The target was a DUF3565 domain-containing protein from Hyphomicrobiales, and the sequence used may represent a single domain of it. The site consisted mostly of loops, in which hydrophobic side chains lay alongside several charged ones. The binder was a nanobody, numbered here sequentially along its chain rather than by an antibody scheme.

Target sequence: MWRLVVEAPFEEDIELAVIDDEGIHALIFPCQRLSGGWANALTGEMLEVHPTHWRAWKMQRCDACDLH

Starting nanobody: QVQLVESGGGSVQAGGSLRLSCAASGYTADISLLGWFRQAPGKEREGVAALLRGSGPLYYADSVKGRFTVSLDNAKNTVYLQMNSLKPEDTALYYCAAAKISPGSSYSYKVSVYWGQGTQVTVSA

Modelled complex:
Amino acid sequence: MWRLVVEAPFEEDIELAVIDDEGIHALIFPCQRLSGGWANALTGEMLEVHPTHWRAWKMQRCDACDLH
Amino acid sequence: QVQLVESGGGSVQAGGSLRLSCAASGYTADISLLGWFRQAPGKEREGVAALLRGSGPLYYADSVKGRFTVSLDNAKNTVYLQMNSLKPEDTALYYCAAAKISPGSSYSYKVSVYWGQGTQVTVSA
């Protein structure tokens, strides 16, 4: 479920996208909303992006990778 | 530009295995993240597994954890998805994706995302 970016929570891992006439153009890594804009959640680096929509990041980090 | 070409899809019975490959070519030096995504009919595209170049696996979807393994052959610029213990719910079009991150303006970074055409995986009950 894509929600409007103005509603995005701060300091949580989220998926960001631009949704326009050509479709959904999502980033493929977790992002975070900070006071100054949008950051790459993996590096903390600020991104030069103009998202329109967000949704929860659903993939789990592989801290130690499960062994089976 | 960067081109991604997937291969290895096909039909298999539940409990079987498949190995997907994604060959990256073109200007790949700044590619930092590569991963696999999938889209089943009538559903939104979802992340399956991703890794960071030089580090190894970073993320797995809950539904595939313990069954799927993502890996990278740096020499061939090829990312793999080993899929074991396949279930009918894994039936989807599987896409490879890669992110290029480069310096932007004002202490920020530009992002380009590249997608492959997809390879179909069908798992019969």
């Amino acid at each position: 479920m894509w929600r409007l970016v103005v509603e995005a929570p701060f300091e949580e891992d989220i998926e960001l996208a631009v949704i326009d006439d050509e479709g959904i153009h999502a980033l493929i890594f977790p992002c975070q909303r900070l006071s100054g804009g949008w950051a790459n959640a993996l590096t903390g680096e600020m991104l030069e992006v103009h998202p329109t929509h967000w949704r929860a990041w659903k993939m789990q980090r592989c801290d130690a990778c499960d062994l089976h | 530009q960067v081109q991604l070409v997937e291969s290895g899809g096909g039909s298999v019975q539940a409990g079987g295995s498949l190995r997907l490959s994604c060959a990256a070519s073109g200007y790949t030096a700044d590619i930092s993240l590569l991963g696999w995504f999938r889209q089943a009919p009538g559903k939104e595209r979802e992340g399956v597994a991703a890794l960071l170049r030089g580090s190894g696996p970073l993320y797995y979807a809950d539904s595939v954890k313990g069954r799927f393994t993502v890996s990278l052959d740096n020499a061939k610029n090829t990312v793999y998805l080993q899929m074991n213990s396949l279930k009918p719910e894994d039936t989807a079009l599987y896409y490879c994706a890669a992110a290029k991150i480069s310096p932007g303006s004002s202490y920020s970074y530009k992002v380009s995302v590249y997608w492959g055409q997809g390879t179909q995986v069908t798992v019969s009950a």

All structures and binding effects described here were computed, and would need experiments to confirm them.

In the starting model, the binder's CDR1, CDR3 and framework surrounded target Ile28. CDR2 lay against target Leu42 and the segment from Trp57 to Cys62, while CDR3 followed the stretch from Glu45 to Glu48. Each design was made from the running best and compared with it.

## Design 1: position 105

The first substitution, Ser105Ala in CDR3, tended to leave predicted binding alone. Binder Ser105 hydrogen-bonded to target Glu48 through the backbone, and alanine kept that bond, which suggested that the hydroxyl was dispensable. The starting design remained the running best.

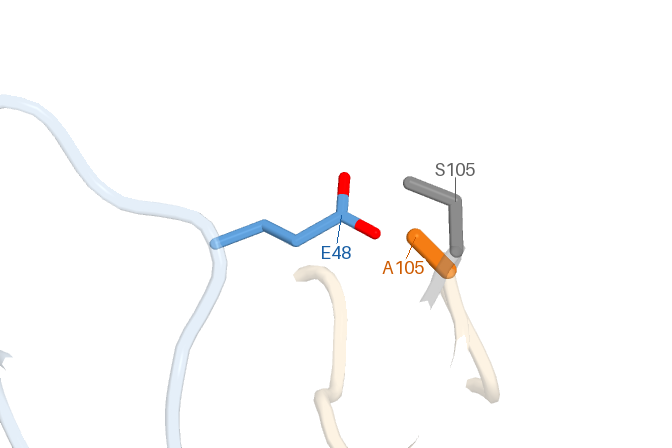
Ser105Ala beside target Glu48, with the old side chain in gray, the new one in orange and target residues in blue, as in all the close-ups. Throughout, dashed lines are the polar contacts of just the one model drawn; the text counts only contacts that most of the models share.

## Design 2: positions 97 and 109

Ala97Phe/Tyr109Asn in the binder's CDR3 was expected to lower affinity greatly. Ala97 had rested against target Ile28, while Tyr109 had touched and hydrogen-bonded to target Glu45 and paired its backbone with Met46 and Glu48. The variant could not be placed reliably on the target, so its contacts were unknown. Crowding by phenylalanine and loss of the tyrosine ring were both plausible causes, and the pair was discarded.

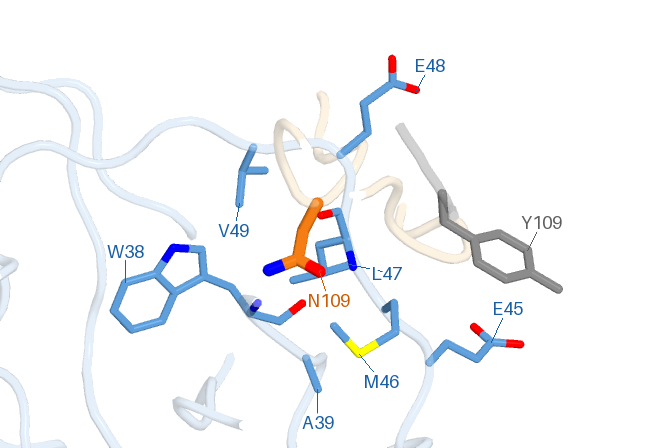
Tyr109Asn near target Glu45, Met46 and Glu48, with the variant laid onto the earlier design's pose.

## Design 3: position 58

With the running best as the baseline, Leu58Ile in CDR2 raised predicted affinity. Both side chains allowed a backbone hydrogen bond to target Cys62, but leucine touched target Leu42 whereas isoleucine met Cys65 and Leu67. Nearby, binder Leu52 gained contact with target Leu42, and binder Pro57 with Arg61. Binder Tyr59 lost target Pro30 and Trp57, and binder Asp62 lost its hydrogen bond to Gln60. The branched side chain may have reseated the loop favorably, although these mixed changes did not establish a cause. This design became the running best.

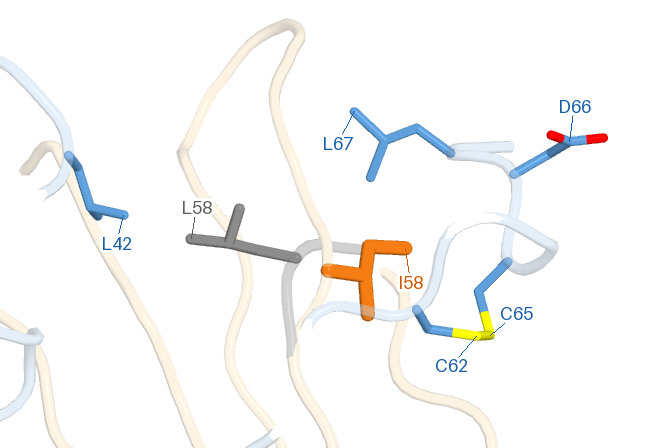
Leu58Ile among target Leu42, Cys62, Cys65 and Leu67.

## Design 4: positions 33 and 99

Next came Leu33Pro/Ala99Pro, which worsened predicted binding severely. In CDR1, Pro33 exchanged leucine's contact with target Ile28 for Phe29 and Leu42, while in CDR3, Pro99 still touched Ile28 and Phe29. Binder Tyr59 reached target Asp13, but binder Ala97 left Ile28, and the backbone hydrogen bonds from binder Arg45 to target Arg55 and from binder Ser105 to target Glu48 disappeared. Proline restricts the backbone and lacks an amide hydrogen, so either substitution could have distorted the binding surface. Neither was kept.

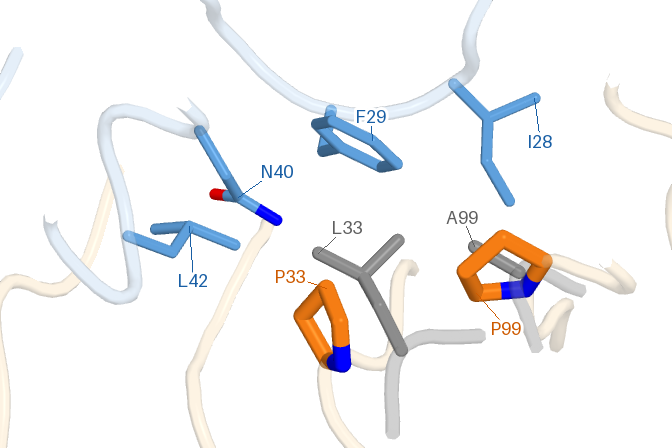
Leu33Pro/Ala99Pro near target Ile28, Phe29 and Leu42.

## Design 5: positions 55 and 104

Ser55Asp/Gly104Arg in the binder was expected to lower affinity. Position 55 in CDR2 stayed peripheral, grazing target His68 instead of Leu67. In CDR3, Gly104 had scarcely reached target Glu48, whereas arginine formed a salt bridge with it. However, binder Ser105 and Ser108 lost their hydrogen bonds to Glu48, and Ser108 also left target Met46. The new charge pair may have displaced more useful interactions, though a cost from the aspartate could not be excluded. The running best stood.

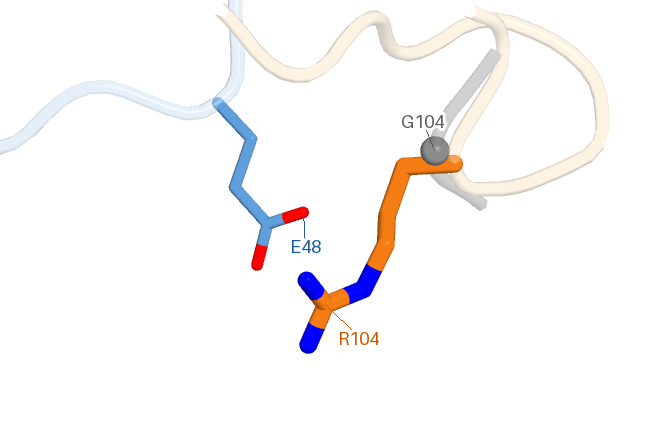
Gly104Arg beside target Glu48.

## Design 6: position 55

Relative to the running best, Ser55Asn kept predicted affinity near baseline. Like serine, asparagine only brushed target Leu67, and the loss of contact between binder Ile58 and target Cys65 carried no evident cost. This edge of CDR2 apparently accepted either neutral polar side chain, and serine was retained.

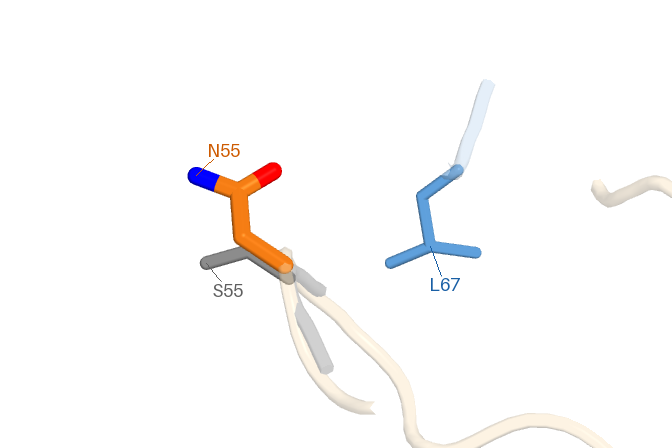
Ser55Asn near target Leu67.

## Design 7: positions 54 and 58

The CDR2 pair Gly54Phe/Ile58Ser tended to leave predicted binding unchanged. Gly54 had lain just within reach of target Leu67, and phenylalanine found no lasting partner. Ser58 gave up isoleucine's contacts with target Cys65 and Leu67 but preserved the backbone bond to Cys62. Unless the substitutions offset each other, those hydrophobic contacts were not essential and could not fully explain the earlier gain from isoleucine. The pair was not carried forward.

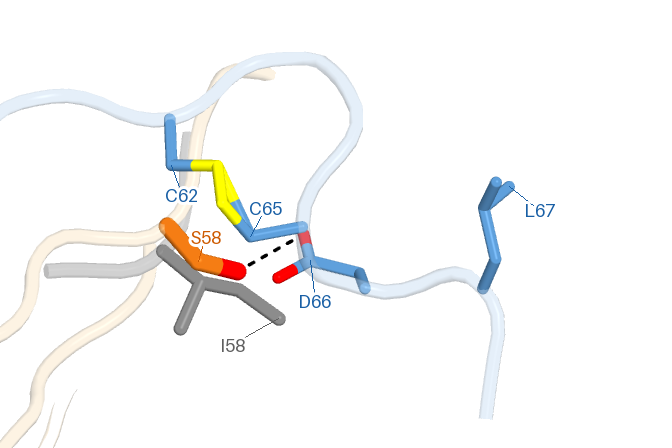
Ile58Ser beside target Cys62, Cys65 and Leu67.

## Design 8: positions 33 and 57

Leu33Arg/Pro57Phe in the binder was expected to reduce affinity sharply. Leu33 had lain against target Ile28, and Pro57 against target Arg61, but the variant yielded no trustworthy binding arrangement. A long, charged side chain would be hard to accommodate beside the hydrophobic Ile28, which made arginine a reasonable suspect, although phenylalanine was never tested separately. Both were dropped.

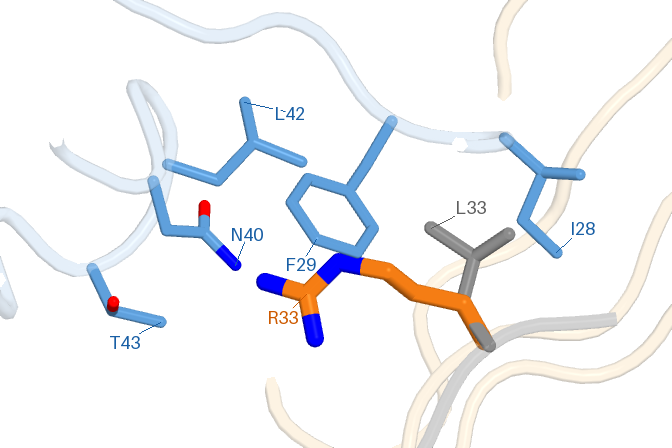
Leu33Arg near target Ile28, Phe29 and Leu42.

## Design 9: positions 51 and 109

Against the running best, Leu51Lys/Tyr109Asp lowered predicted affinity by a wide margin. In CDR2, Leu51 had only skimmed target Leu67, and lysine made no stable contact. Asp109 lost tyrosine's contact with target Glu45 and its backbone pairing with Met46 and Glu48. Binder Ser105 and Ser108 also lost contacts with this stretch. Repulsion between aspartate and the two target glutamates could have loosened CDR3, and the lysine may have added to the damage. The pair was rejected.

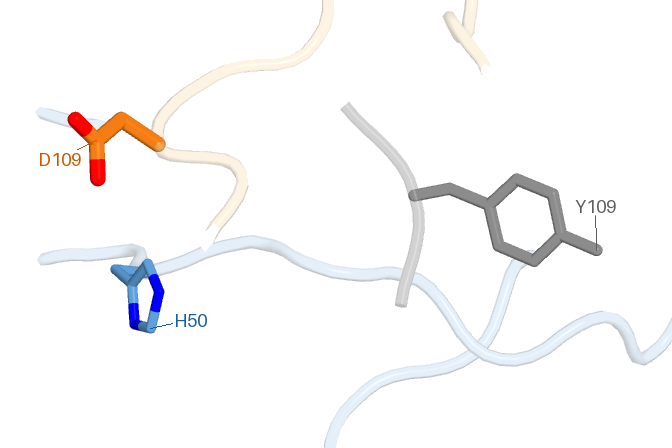
Tyr109Asp with target His50, the old binder being laid onto the new pose.

## Design 10: positions 33 and 107

The following pair, Leu33Val/Tyr107Gly, improved predicted binding. Val33 kept leucine's contact with target Ile28 and added Phe29, although binder Val113 lost touch with Ile28. In CDR3, Tyr107 had made only marginal contact with target Met46, and glycine made none that persisted. A compact hydrophobic residue may have fitted the Ile28 and Phe29 patch better, or removing an underused ring may have eased the loop. Their contributions were not separated, and both entered the running best.

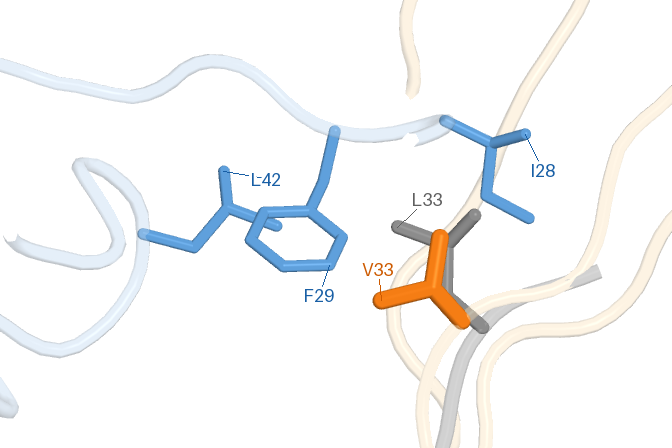
Leu33Val beside target Ile28, Phe29 and Leu42.

## Design 11: position 56

Gly56Pro in the binder's CDR2 was expected to leave affinity essentially intact. Glycine had brushed target Leu67, proline instead brushed target Asp63, and binder Tyr60 lost its side-chain contact with target Cys62. A more rigid residue thus seemed tolerable at this margin but offered no advantage, and it was not adopted.

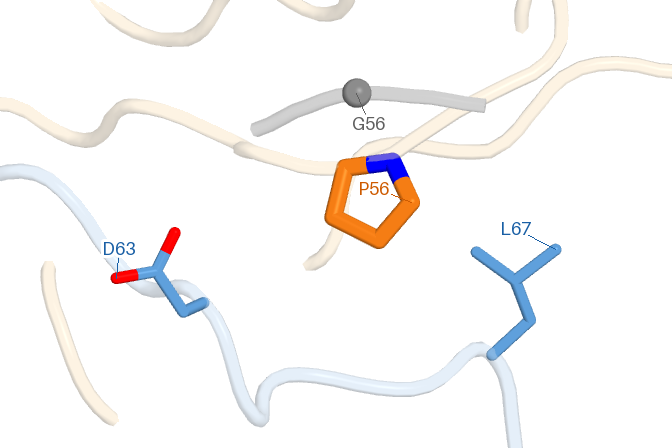
Gly56Pro near target Asp63 and Leu67.

## Design 12: positions 52 and 97

With the running best as the reference, Leu52Gly/Ala97Arg greatly lowered predicted affinity. Glycine removed the light contacts of Leu52 with target Leu42 and Leu67, although binder Pro57 now reached Leu42. Arg97 still touched target Ile28 and added a hydrogen bond to the backbone of Ala26, but binder Trp115 lost Ile28. The arginine may have crowded the cluster around Ile28, while glycine may have left CDR2 less well supported. Neither was retained.

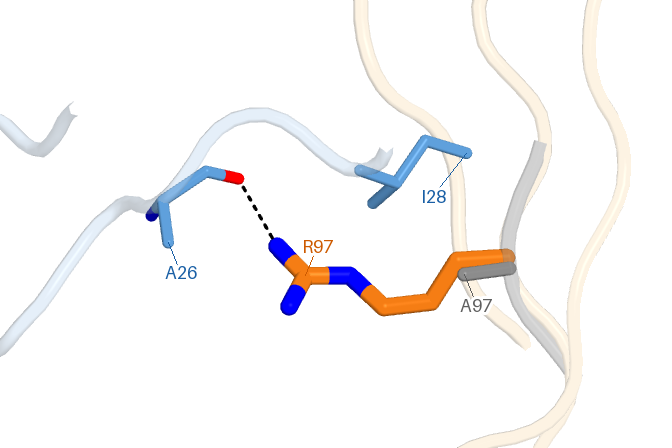
Ala97Arg beside target Ala26 and Ile28.

## Design 13: positions 97 and 109

The combination Ala97Tyr/Tyr109Arg worsened predicted binding markedly, despite several new contacts. Tyr97 extended alanine's contact with target Ile28 to Leu27 and hydrogen-bonded to the Ile28 backbone. Arg109 preserved the backbone pairing with target Met46 and Glu48 and replaced tyrosine's hydrogen bond to Glu45 with a salt bridge. Binder Ala50, Ser105 and Val111 also gained contacts, but Ala99 lost target Ile28 and Phe29, and Ser108 lost its bond to target Glu48.

Every larger residue tried at position 97 had accompanied a severe predicted loss, suggesting limited room, although each came with a second substitution. The running best was unchanged.

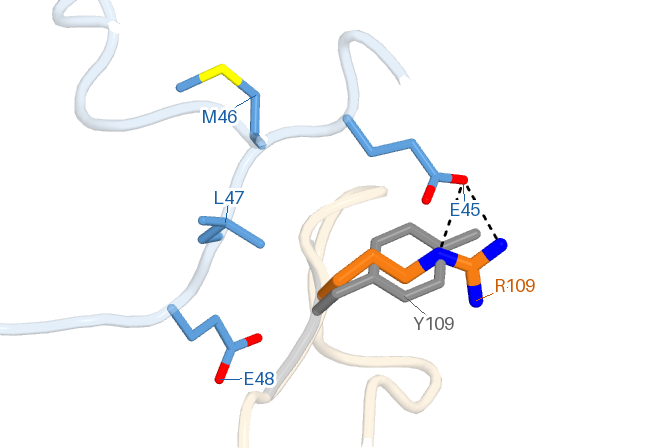
Tyr109Arg alongside target Glu45, Met46, Leu47 and Glu48.

## Design 14: position 57

Pro57Ile in the binder was expected to leave affinity about where it was. Isoleucine lay against target Arg61 just as proline had, suggesting that either nonpolar side chain could serve. Proline stayed in the running best.

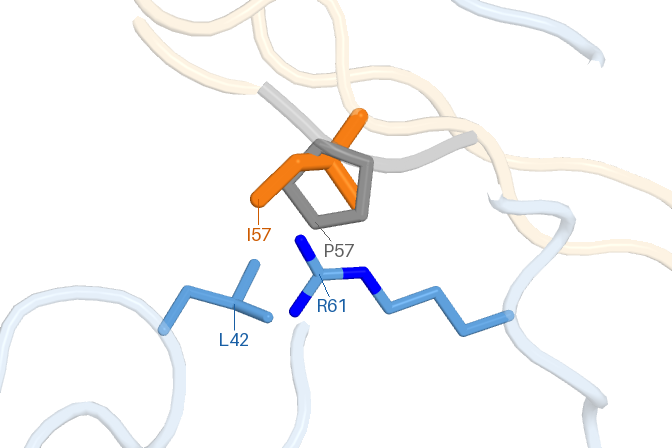
Pro57Ile near target Leu42 and Arg61.

## Design 15: positions 52 and 57

Compared with the running best, Leu52Phe/Pro57Ile raised predicted affinity. Where Leu52 had only grazed target Leu42 and Leu67, phenylalanine settled against Phe29, Pro30 and Leu42. Ile57 kept the contact with target Arg61 and added Leu42, and binder Ser108 gained a close contact with target Glu48. Because Pro57Ile alone had been neutral, the gain probably came from the aromatic ring covering this hydrophobic patch, perhaps with help from the isoleucine. Both were carried forward.

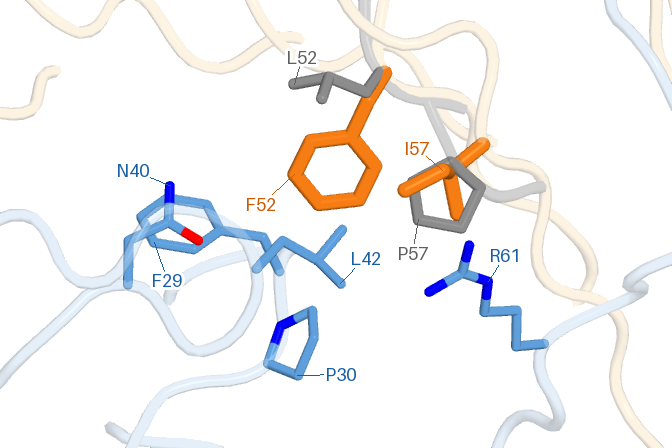
Leu52Phe/Pro57Ile against target Phe29, Pro30, Leu42 and Arg61.

## Design 16: positions 51 and 59

The CDR2 pair Leu51Phe/Tyr59Thr tended to worsen predicted binding. Phe51 touched target Leu67, as leucine by then did. Thr59 kept target Met59, Gln60 and Arg61 but lost tyrosine's reach to Pro30, Leu42 and Trp57. Binder Ile58 gained target Asp66, while binder Ile57 left Leu42 and Ser108 loosened against Glu48. Loss of the broad tyrosine ring was the likelier cause, though it was not isolated, and the pair was set aside.

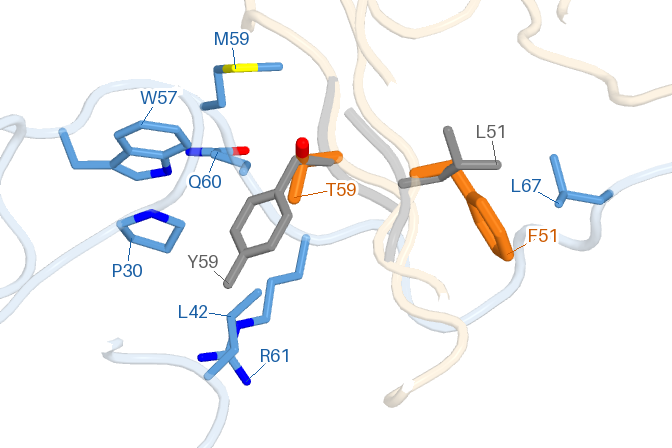
Leu51Phe/Tyr59Thr among target Pro30, Leu42, Trp57, Met59, Gln60, Arg61 and Leu67.

## The final design and the target's preferences

The best design overall was Design 15, carrying Leu33Val/Leu52Phe/Pro57Ile/Leu58Ile/Tyr107Gly. It was predicted to bind far better than the starting nanobody, and its interface was modelled with confidence.

Final nanobody: QVQLVESGGGSVQAGGSLRLSCAASGYTADISVLGWFRQAPGKEREGVAALFRGSGIIYYADSVKGRFTVSLDNAKNTVYLQMNSLKPEDTALYYCAAAKISPGSSGSYKVSVYWGQGTQVTVSA

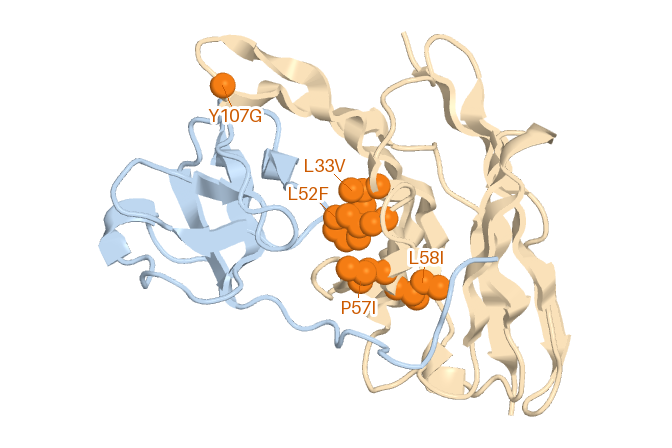
The whole final complex, with the target in pale blue, the binder in pale orange and the side chains that differ from the start as orange spheres.

The predictions favored a close hydrophobic fit around target Ile28 and Phe29. Compact binder residues, Val33, Ala97 and Ala99, supplied it together with Phe37, Ile101, Val111 and Trp115. The adjoining target surface at Pro30 and Leu42 favored aromatic side chains at binder positions 52 and 59, supported by a nonpolar residue at 57. Isoleucine was preferred to leucine at binder position 58, while positions 55 and 56 tolerated modest changes.

The favored models also preserved backbone pairing, from binder Ile58 and Tyr60 to target Cys62 and Gln60, and from binder Tyr109 to target Met46 and Glu48. The salt bridge between binder Glu44 and target Arg55 persisted but was never tested directly.

The predictions argued against enlarging binder position 97, placing proline or arginine at 33 or proline at 99, shrinking the side chains at 52 or 59, and replacing Tyr109 with asparagine, aspartate or arginine. Each of these warnings came from paired substitutions and so remained an inference. New salt bridges to target Glu45 or Glu48 did not compensate for the accompanying losses, and the predictions favored filling the hydrophobic surface while leaving the existing hydrogen bonds of CDR3 in place.